The starting design is a 90-residue minibinder that rests mainly with helices 1 and 4 against the loops of a DUF1573 domain-containing protein from Bacteroidota.

Target: MKNLIFSLLFLLTTPLFAQEAANQATPQNGPEISFTETTHDYGTMQLNADGAFEFEFKNTGNEPLILTQPRSSCGCTVPAWPRQPILPGETEKIKVTYNTGIKGRFQKTVTIASNALVNKNVVLTIKGEVVVPPTEAMPEKPTGVGTSPTSK

Starting binder: PHYSKKQLIRILRAQERFNFRLIYLLFTAPDSEETKEMLRRVEPVMPKKVRRAIRRVINGDDGVEDDVEMIIDAMYERQFLNEMLLELLQ

Modelled complex:
Amino acid sequence: MKNLIFSLLFLLTTPLFAQEAANQATPQNGPEISFTETTHDYGTMQLNADGAFEFEFKNTGNEPLILTQPRSSCGCTVPAWPRQPILPGETEKIKVTYNTGIKGRFQKTVTIASNALVNKNVVLTIKGEVVVPPTEAMPEKPTGVGTSPTSK
Amino acid sequence: PHYSKKQLIRILRAQERFNFRLIYLLFTAPDSEETKEMLRRVEPVMPKKVRRAIRRVINGDDGVEDDVEMIIDAMYERQFLNEMLLELLQ
């Protein structure tokens, strides 16, 4: 496997961070994130229906909460997340959009990362099924169309 | 240099605390002396265009709103990488 950890540590490492890690003693104060729900089921949707949903959350800690860029599975997007610090007691929303141009059942995830003390990574789930409108009007009557058998 | 897995995790946690504090200060007090001191600490490891933006903010240049935004973006990228490294080690 590649030496990704070694290369990235070389770019990120400074003597100050190594020294700071050795000297830390932290109190149990910090931001915390709480979602009202973490799974949303759209149920049955029509092709190209509105696939947006907003997950509501609150900073239930006592320090400012800062989100980092969400990570999403293929087929859904988080077009914006609140980049400014979220103060203790404040409520915010994360809009997730599923691409309903893709038919069929889906279950997709978005991971919300933050400086929360305990719930640093929260997995949000969206699920549902995209169906195609009923096929149009050409009745299919048996016409007696034969398929030639292959030769022997 | 070689670090143990525990040492690497501690380094990455210290970097996490620094990154989030600097992001907070860039949003709330970008021209404060604390912000400038933290910017001096991170500048050597930034790409050239971000280093230029950092110097403009430290020097107190006019019209640095876009530079502050560029630095915030770079700090988010660094923290995202920090999170990926923590995940790989755990």
């Amino acid at each position: 496997m590649k030496n990704l950890i070694f290369s990235l540590l070389f770019l990120l490492t400074t003597p100050l961070f190594a020294q700071e890690a050795a000297n830390q003693a932290t109190p149990q104060n910090g931001p915390e994130i709480s979602f009202t729900e973490t799974t949303h089921d759209y149920g049955t949707m029509q092709l190209n229906a509105d696939g947006a949903f907003e997950f509501e959350f609150k900073n239930t800690g006592n320090e400012p909460l800062i989100l980092t860029q969400p990570r999403s599975s293929c087929g859904c997007t988080v077009p914006a997340w609140p980049r400014q610090p979220i103060l203790p007691g404040e409520t915010e929303k994360i809009k997730v959009t599923y691409n309903t141009g893709i038919k069929g059942r889906f279950q997709k995830t978005v991971t919300i990362a933050s400086n929360a003390l305990v719930n640093k990574n929260v997995v949000l789930t969206i699920k549902g099924e995209v169906v195609v409108p009923p096929t149009e009007a050409m009745p299919e009557k048996p016409t007696g169309v034969g398929t030639s058998p292959t030769s022997k | 240099p070689h670090y143990s897995k525990k040492q690497l995790i501690r380094i990455l946690r210290a970097q996490e605390r620094f990154n989030f504090r600097l992001i907070y200060l860039l949003f709330t007090a970008p021209d404060s002396e604390e912000t400038k001191e933290m910017l001096r600490r991170v500048e050597p490891v930034m790409p050239k265009k971000v280093r230029r933006a950092i110097r403009r903010v430290i020097n107190g240049d006019d019209g640095v709103e876009d530079d502050v935004e560029m630095i915030i973006d770079a700090m988010y990228e660094r923290q995202f990488l920090n999170e990926m490294l923590l995940e790989l080690l755990q």

Binder F20, I23 and Y76 surround target I66, while binder Y24 and F27 cover target P85. Acidic binder side chains pair with target R71, R83 and K120. All structures here are computed, as is every verdict on whether a mutation helps, harms or leaves binding alone.

## Mutant 1

What does F20E+Y76E do to the starting design?

Prediction: Binding is far weaker, and the binder cannot be placed reliably. Both rings lay against target I66 and T68, a partly nonpolar patch that charged glutamates probably cover poorly.

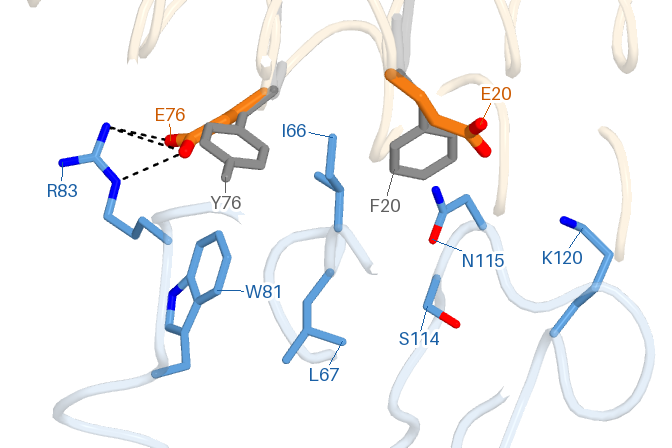
F20E+Y76E near target I66, R83 and N115, with old side chains gray, new ones orange and target residues blue. The close-ups each come from a single predicted structure, whose polar contacts are dashed; a bond that most other predictions lack is treated as absent in the text.

## Mutant 2

How does R78F+L81E on helix 4 fare?

Prediction: It ranks about level with the start, which is kept. The binder shifts, losing a glancing contact from position 78 to target L11 and gaining one from 81 to target N3. Both positions seem peripheral.

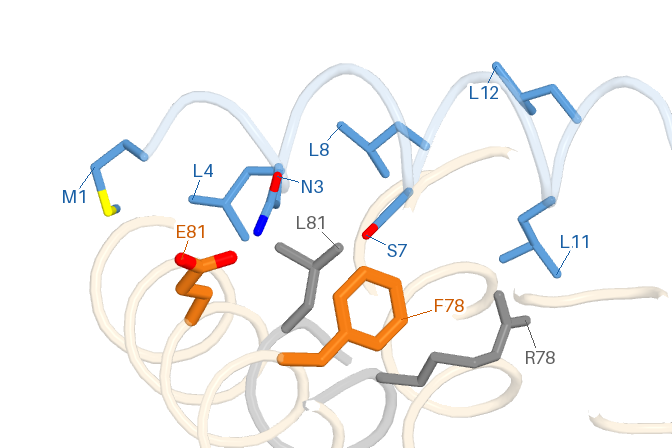
R78F+L81E beside target N3, L8 and L11.

## Mutant 3

What happens with F20N+Y24V on helix 1?

Prediction: Affinity falls sharply. Binder F20 spanned target I66, T68, S114 and N115, but asparagine reaches only N115. Valine keeps target P64 and P85 and adds I66. The lost ring is the likelier cause, though neither mutation is tested alone.

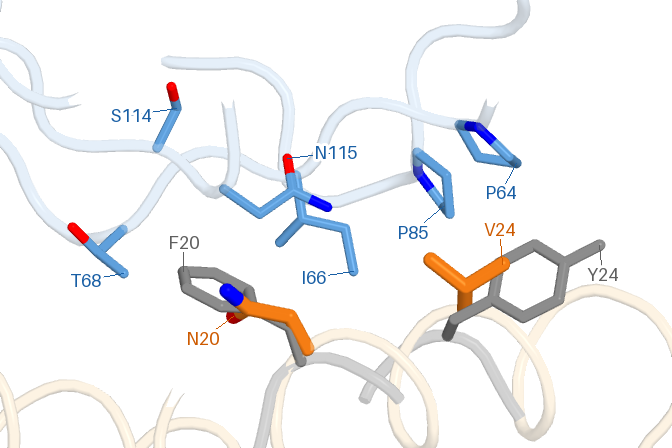
F20N+Y24V with target P64, I66, P85 and N115.

## Mutant 4

Where does A14E+Y76H rank?

Prediction: Higher, making it the best design so far. Histidine gives up the tyrosine's contacts with target I66, T68 and R83 for W81, and binder F80 reaches target Q69 as the binder moves. Binder E14 sits near another negative charge, target E20, so the contacts do not readily explain the gain.

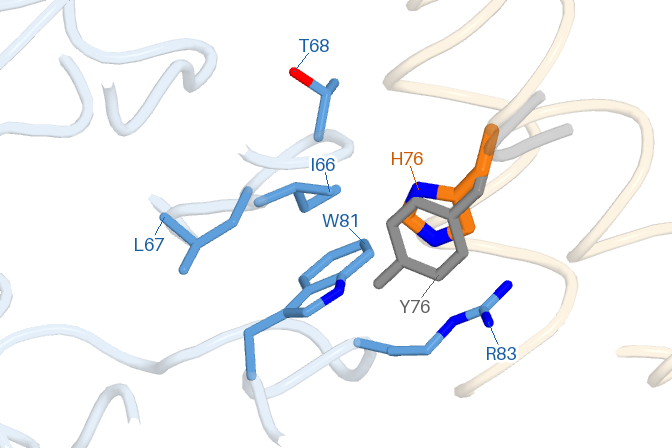
Y76H among target I66, T68, W81 and R83.

## Mutant 5

What comes of adding two hydroxyls with F20Y+F27Y?

Prediction: Binding is stronger, and both mutations are carried forward. Binder Y20 still covers target I66 and N115, adds S114 and hydrogen-bonds to T68. Binder Y27 keeps the old contacts with target R83, Q84 and P85. In the adjusted pose, binder H76 hydrogen-bonds to the target R83 backbone. The new bonds plausibly help, but the pair shares the credit.

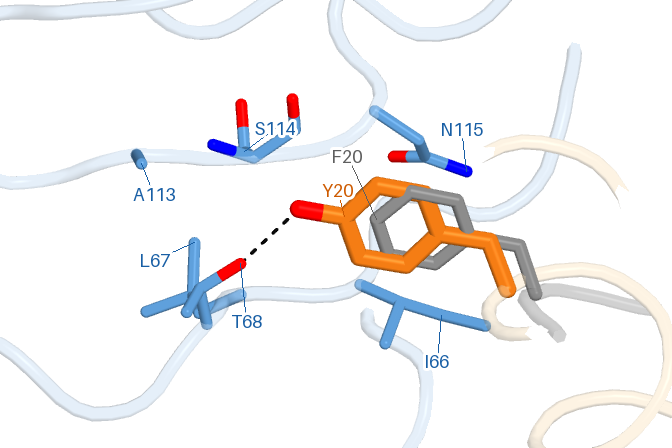
F20Y beside target I66, T68, S114 and N115.

## Mutant 6

And if one ring replaces another, in H76F?

Prediction: The rank is essentially unchanged, and H76 stays. Phenylalanine trades target W81 and the R83 backbone bond for I66 and T68, while binder E83 replaces Y20 as hydrogen-bond partner of T68. The gains and losses apparently balance.

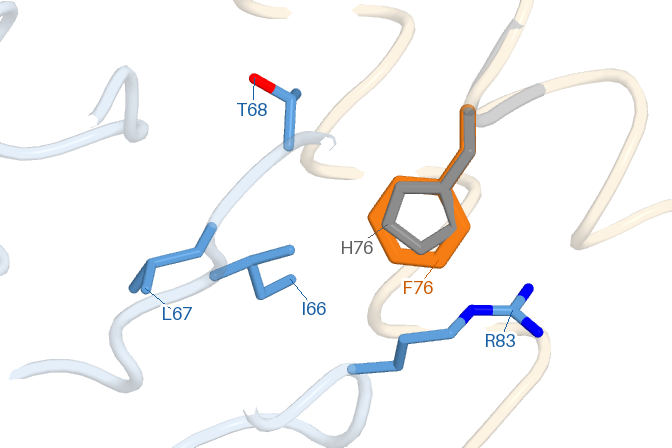
H76F near target I66, T68 and R83, with the old binder laid onto the new pose.

## Mutant 7

How does I72E on helix 4 affect binding?

Prediction: It ranks lower. Glutamate, like isoleucine, only grazes target R83 and forms no salt bridge there. The binder moves, and its E83 loses a bridge to target R71. The isoleucine may support the binder's own fold; its slim target contact explains little.

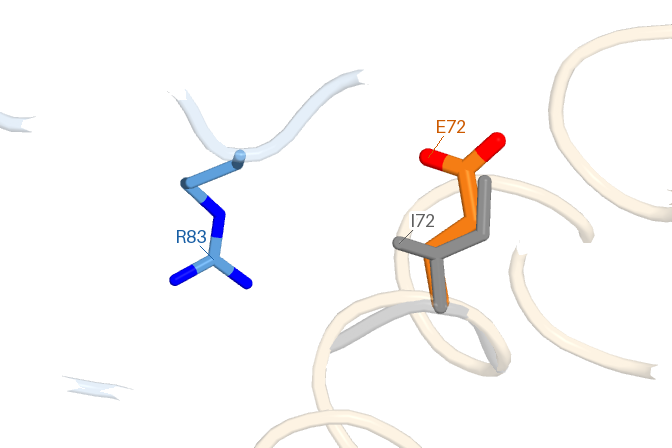
I72E next to target R83.

## Mutant 8

What follows from Y20L+E87K?

Prediction: Binding is much weaker. Leucine keeps target I66 and N115 but loses S114 and the hydrogen bond to T68. At binder position 87, a salt bridge with target R71 becomes a meeting of positive charges. Either could be costly.

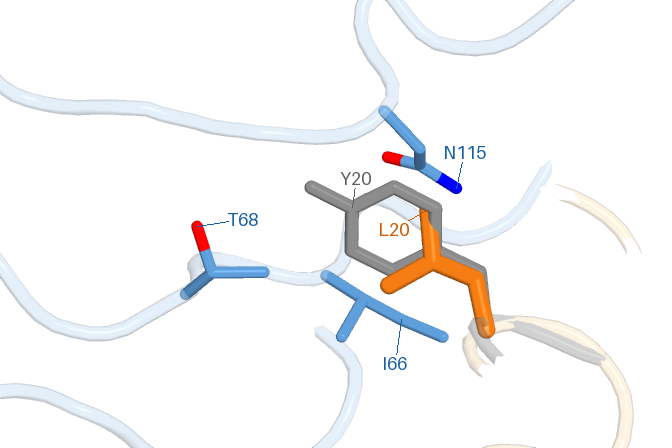
Y20L near target I66, T68 and N115, with the old binder laid onto the new pose.

## Mutant 9

How does Y24F+H76I compare with the best design so far?

Prediction: It ranks far lower. Binder F24 keeps both target prolines, P64 and P85, and adds I66. Isoleucine touches target T68 and W81 but lets go of R83, and binder Y20 loses its T68 bond. A branched side chain may fit position 76 less well than a flat ring, though F24 could contribute.

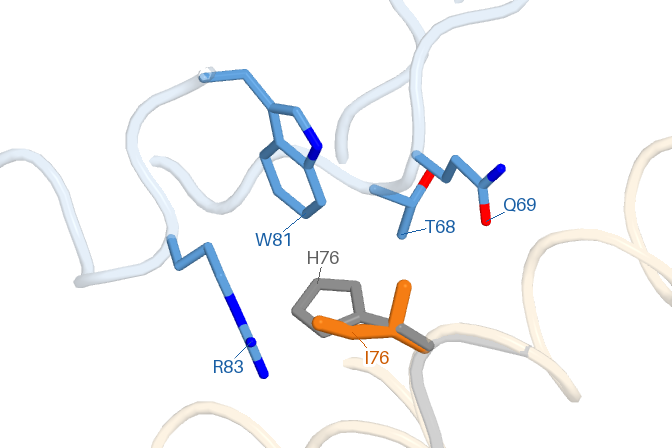
H76I near target T68, W81 and R83, with the old binder laid onto the new pose.

## Mutant 10

What is the effect of I23V+Q79Y?

Prediction: Affinity drops steeply, and no dependable bound arrangement emerges. Binder I23 rested on target I66, and Q79 on T68. Valine may leave a gap or tyrosine may crowd the site, but without a pose this is conjecture.

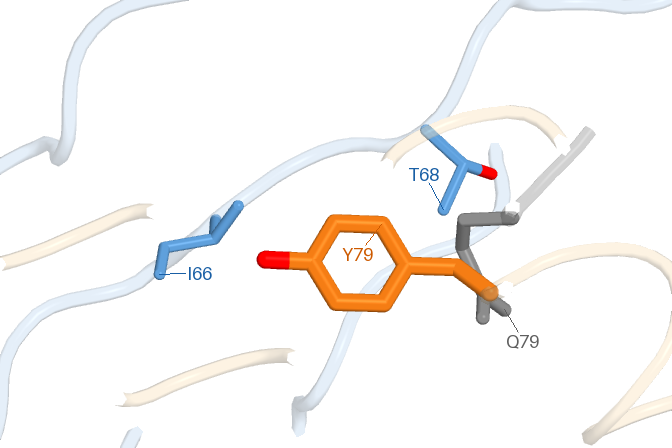
Q79Y beside target I66 and T68.

## Mutant 11

What about Y24L on helix 1?

Prediction: Affinity rises, and this becomes the best design so far. Leucine meets target P64 and P85 just as tyrosine did, and the gain comes despite binder E83 losing its bridge to target R71. A compact nonpolar side chain may fit the prolines better, although the contacts alone do not show why.

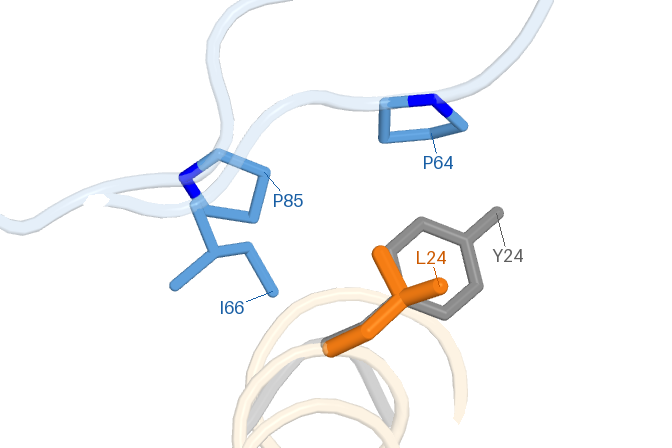
Y24L with target P64, I66 and P85.

## Mutant 12

Where does Y20F+S32D leave the design?

Prediction: Much lower in rank. Phenylalanine covers the same patch but cannot make the tyrosine's hydrogen bonds to target T68 and the S114 backbone. Binder H76 also loses its bond to target R83. Position 32, in a binder loop, has no lasting target contact either way, which points to the missing hydroxyl without proving it.

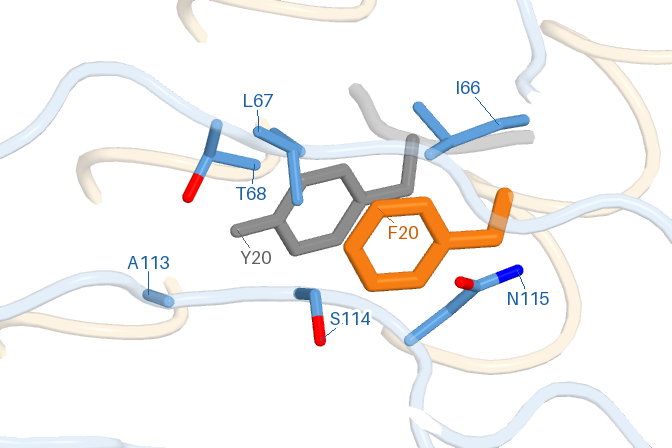
Y20F among target I66, T68, S114 and N115.

## Mutant 13

What does E83L+M84I do on helix 4?

Prediction: Binding weakens. Binder L83 keeps target T68 but loses A113, and I84 only brushes target R71, where methionine lay against it. Longer, flexible side chains may reach this edge better.

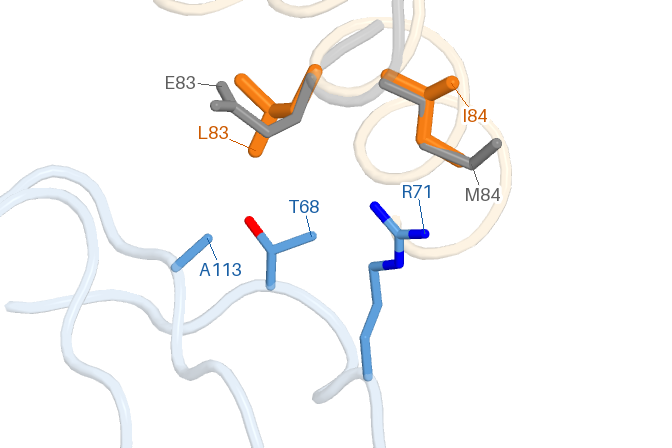
E83L+M84I near target T68, R71 and A113, with the old binder laid onto the new pose.

## Mutant 14

How does Q79R turn out?

Prediction: Affinity falls. Arginine leaves target T68 and hydrogen-bonds to the backbone of I66 and L67. Meanwhile, binder Y20 exchanges its bonds to target T68 and S114 for one to the P64 backbone. The new bonds seem not to repay that disturbance.

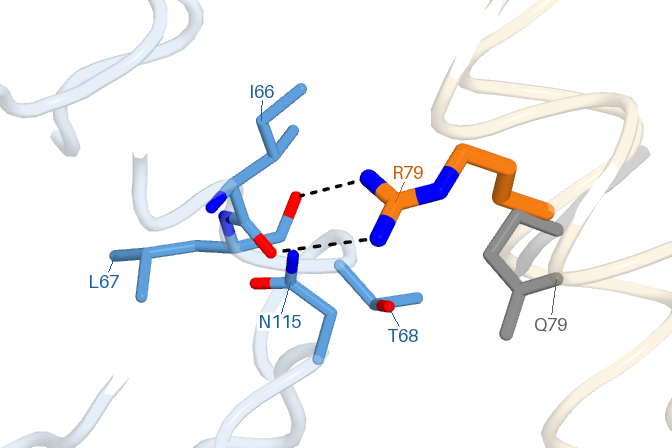
Q79R beside target I66, L67 and T68.

## Mutant 15

What results from R13E+I23L?

Prediction: It ranks lower. Position 13 no longer holds a positive charge near target K120, but glutamate finds no stable partner. Leucine still meets target I66, and binder Y27 gains a bond to the target R83 backbone as H76 loses its hold there. The altered shape at 23 may be responsible, but it is not tested alone.

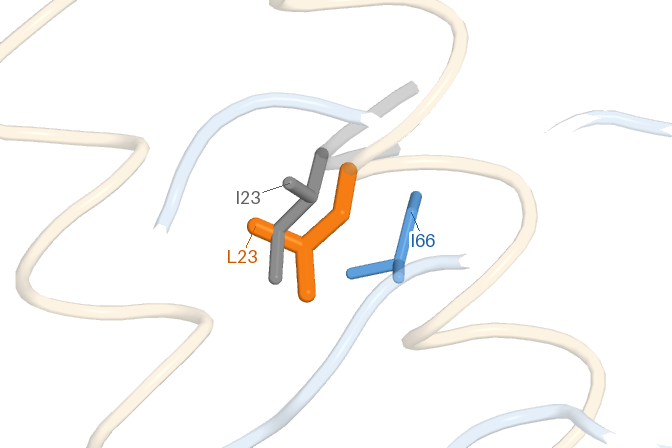
I23L against target I66.

## What this target wants

The best design overall is mutant 11, carrying A14E+F20Y+Y24L+F27Y+Y76H. Its predicted binding is far stronger than the start's, and its interface is modelled with confidence.

Final binder: PHYSKKQLIRILREQERFNYRLILLLYTAPDSEETKEMLRRVEPVMPKKVRRAIRRVINGDDGVEDDVEMIIDAMHERQFLNEMLLELLQ

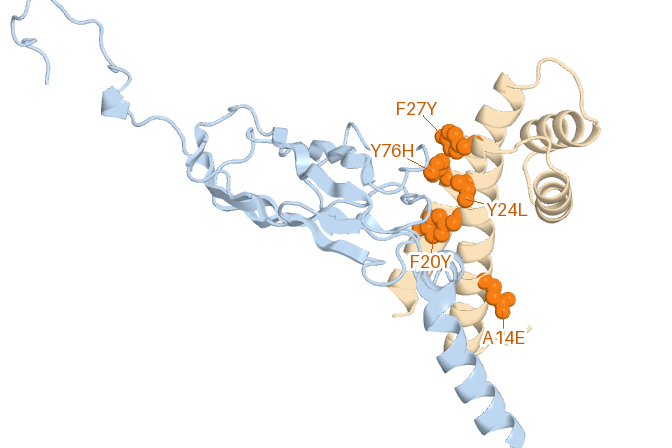
The final complex, with the target pale blue, the binder pale orange and side chains that differ from the start as orange spheres.

On helix 1, the predictions favor tyrosine at 20, covering target I66 and hydrogen-bonding to T68 and S114. They favor leucine at 24 against the target prolines, with isoleucine kept at 23 and an aromatic ring at 27. On helix 4, they favor a ring at 76 near target R83, where histidine and phenylalanine rank alike, and keeping Q79, E83 and M84 beside F80 along target T68 and R71. Binder E16, D73 and E87 supply the negative charges for target K120, R83 and R71.

The predictions argue against nonaromatic residues at 20 or 76, glutamate at 72, larger side chains at 79 and positive charge at 87. Most of these warnings come from paired mutations, so only those against I72E and Q79R stand on their own.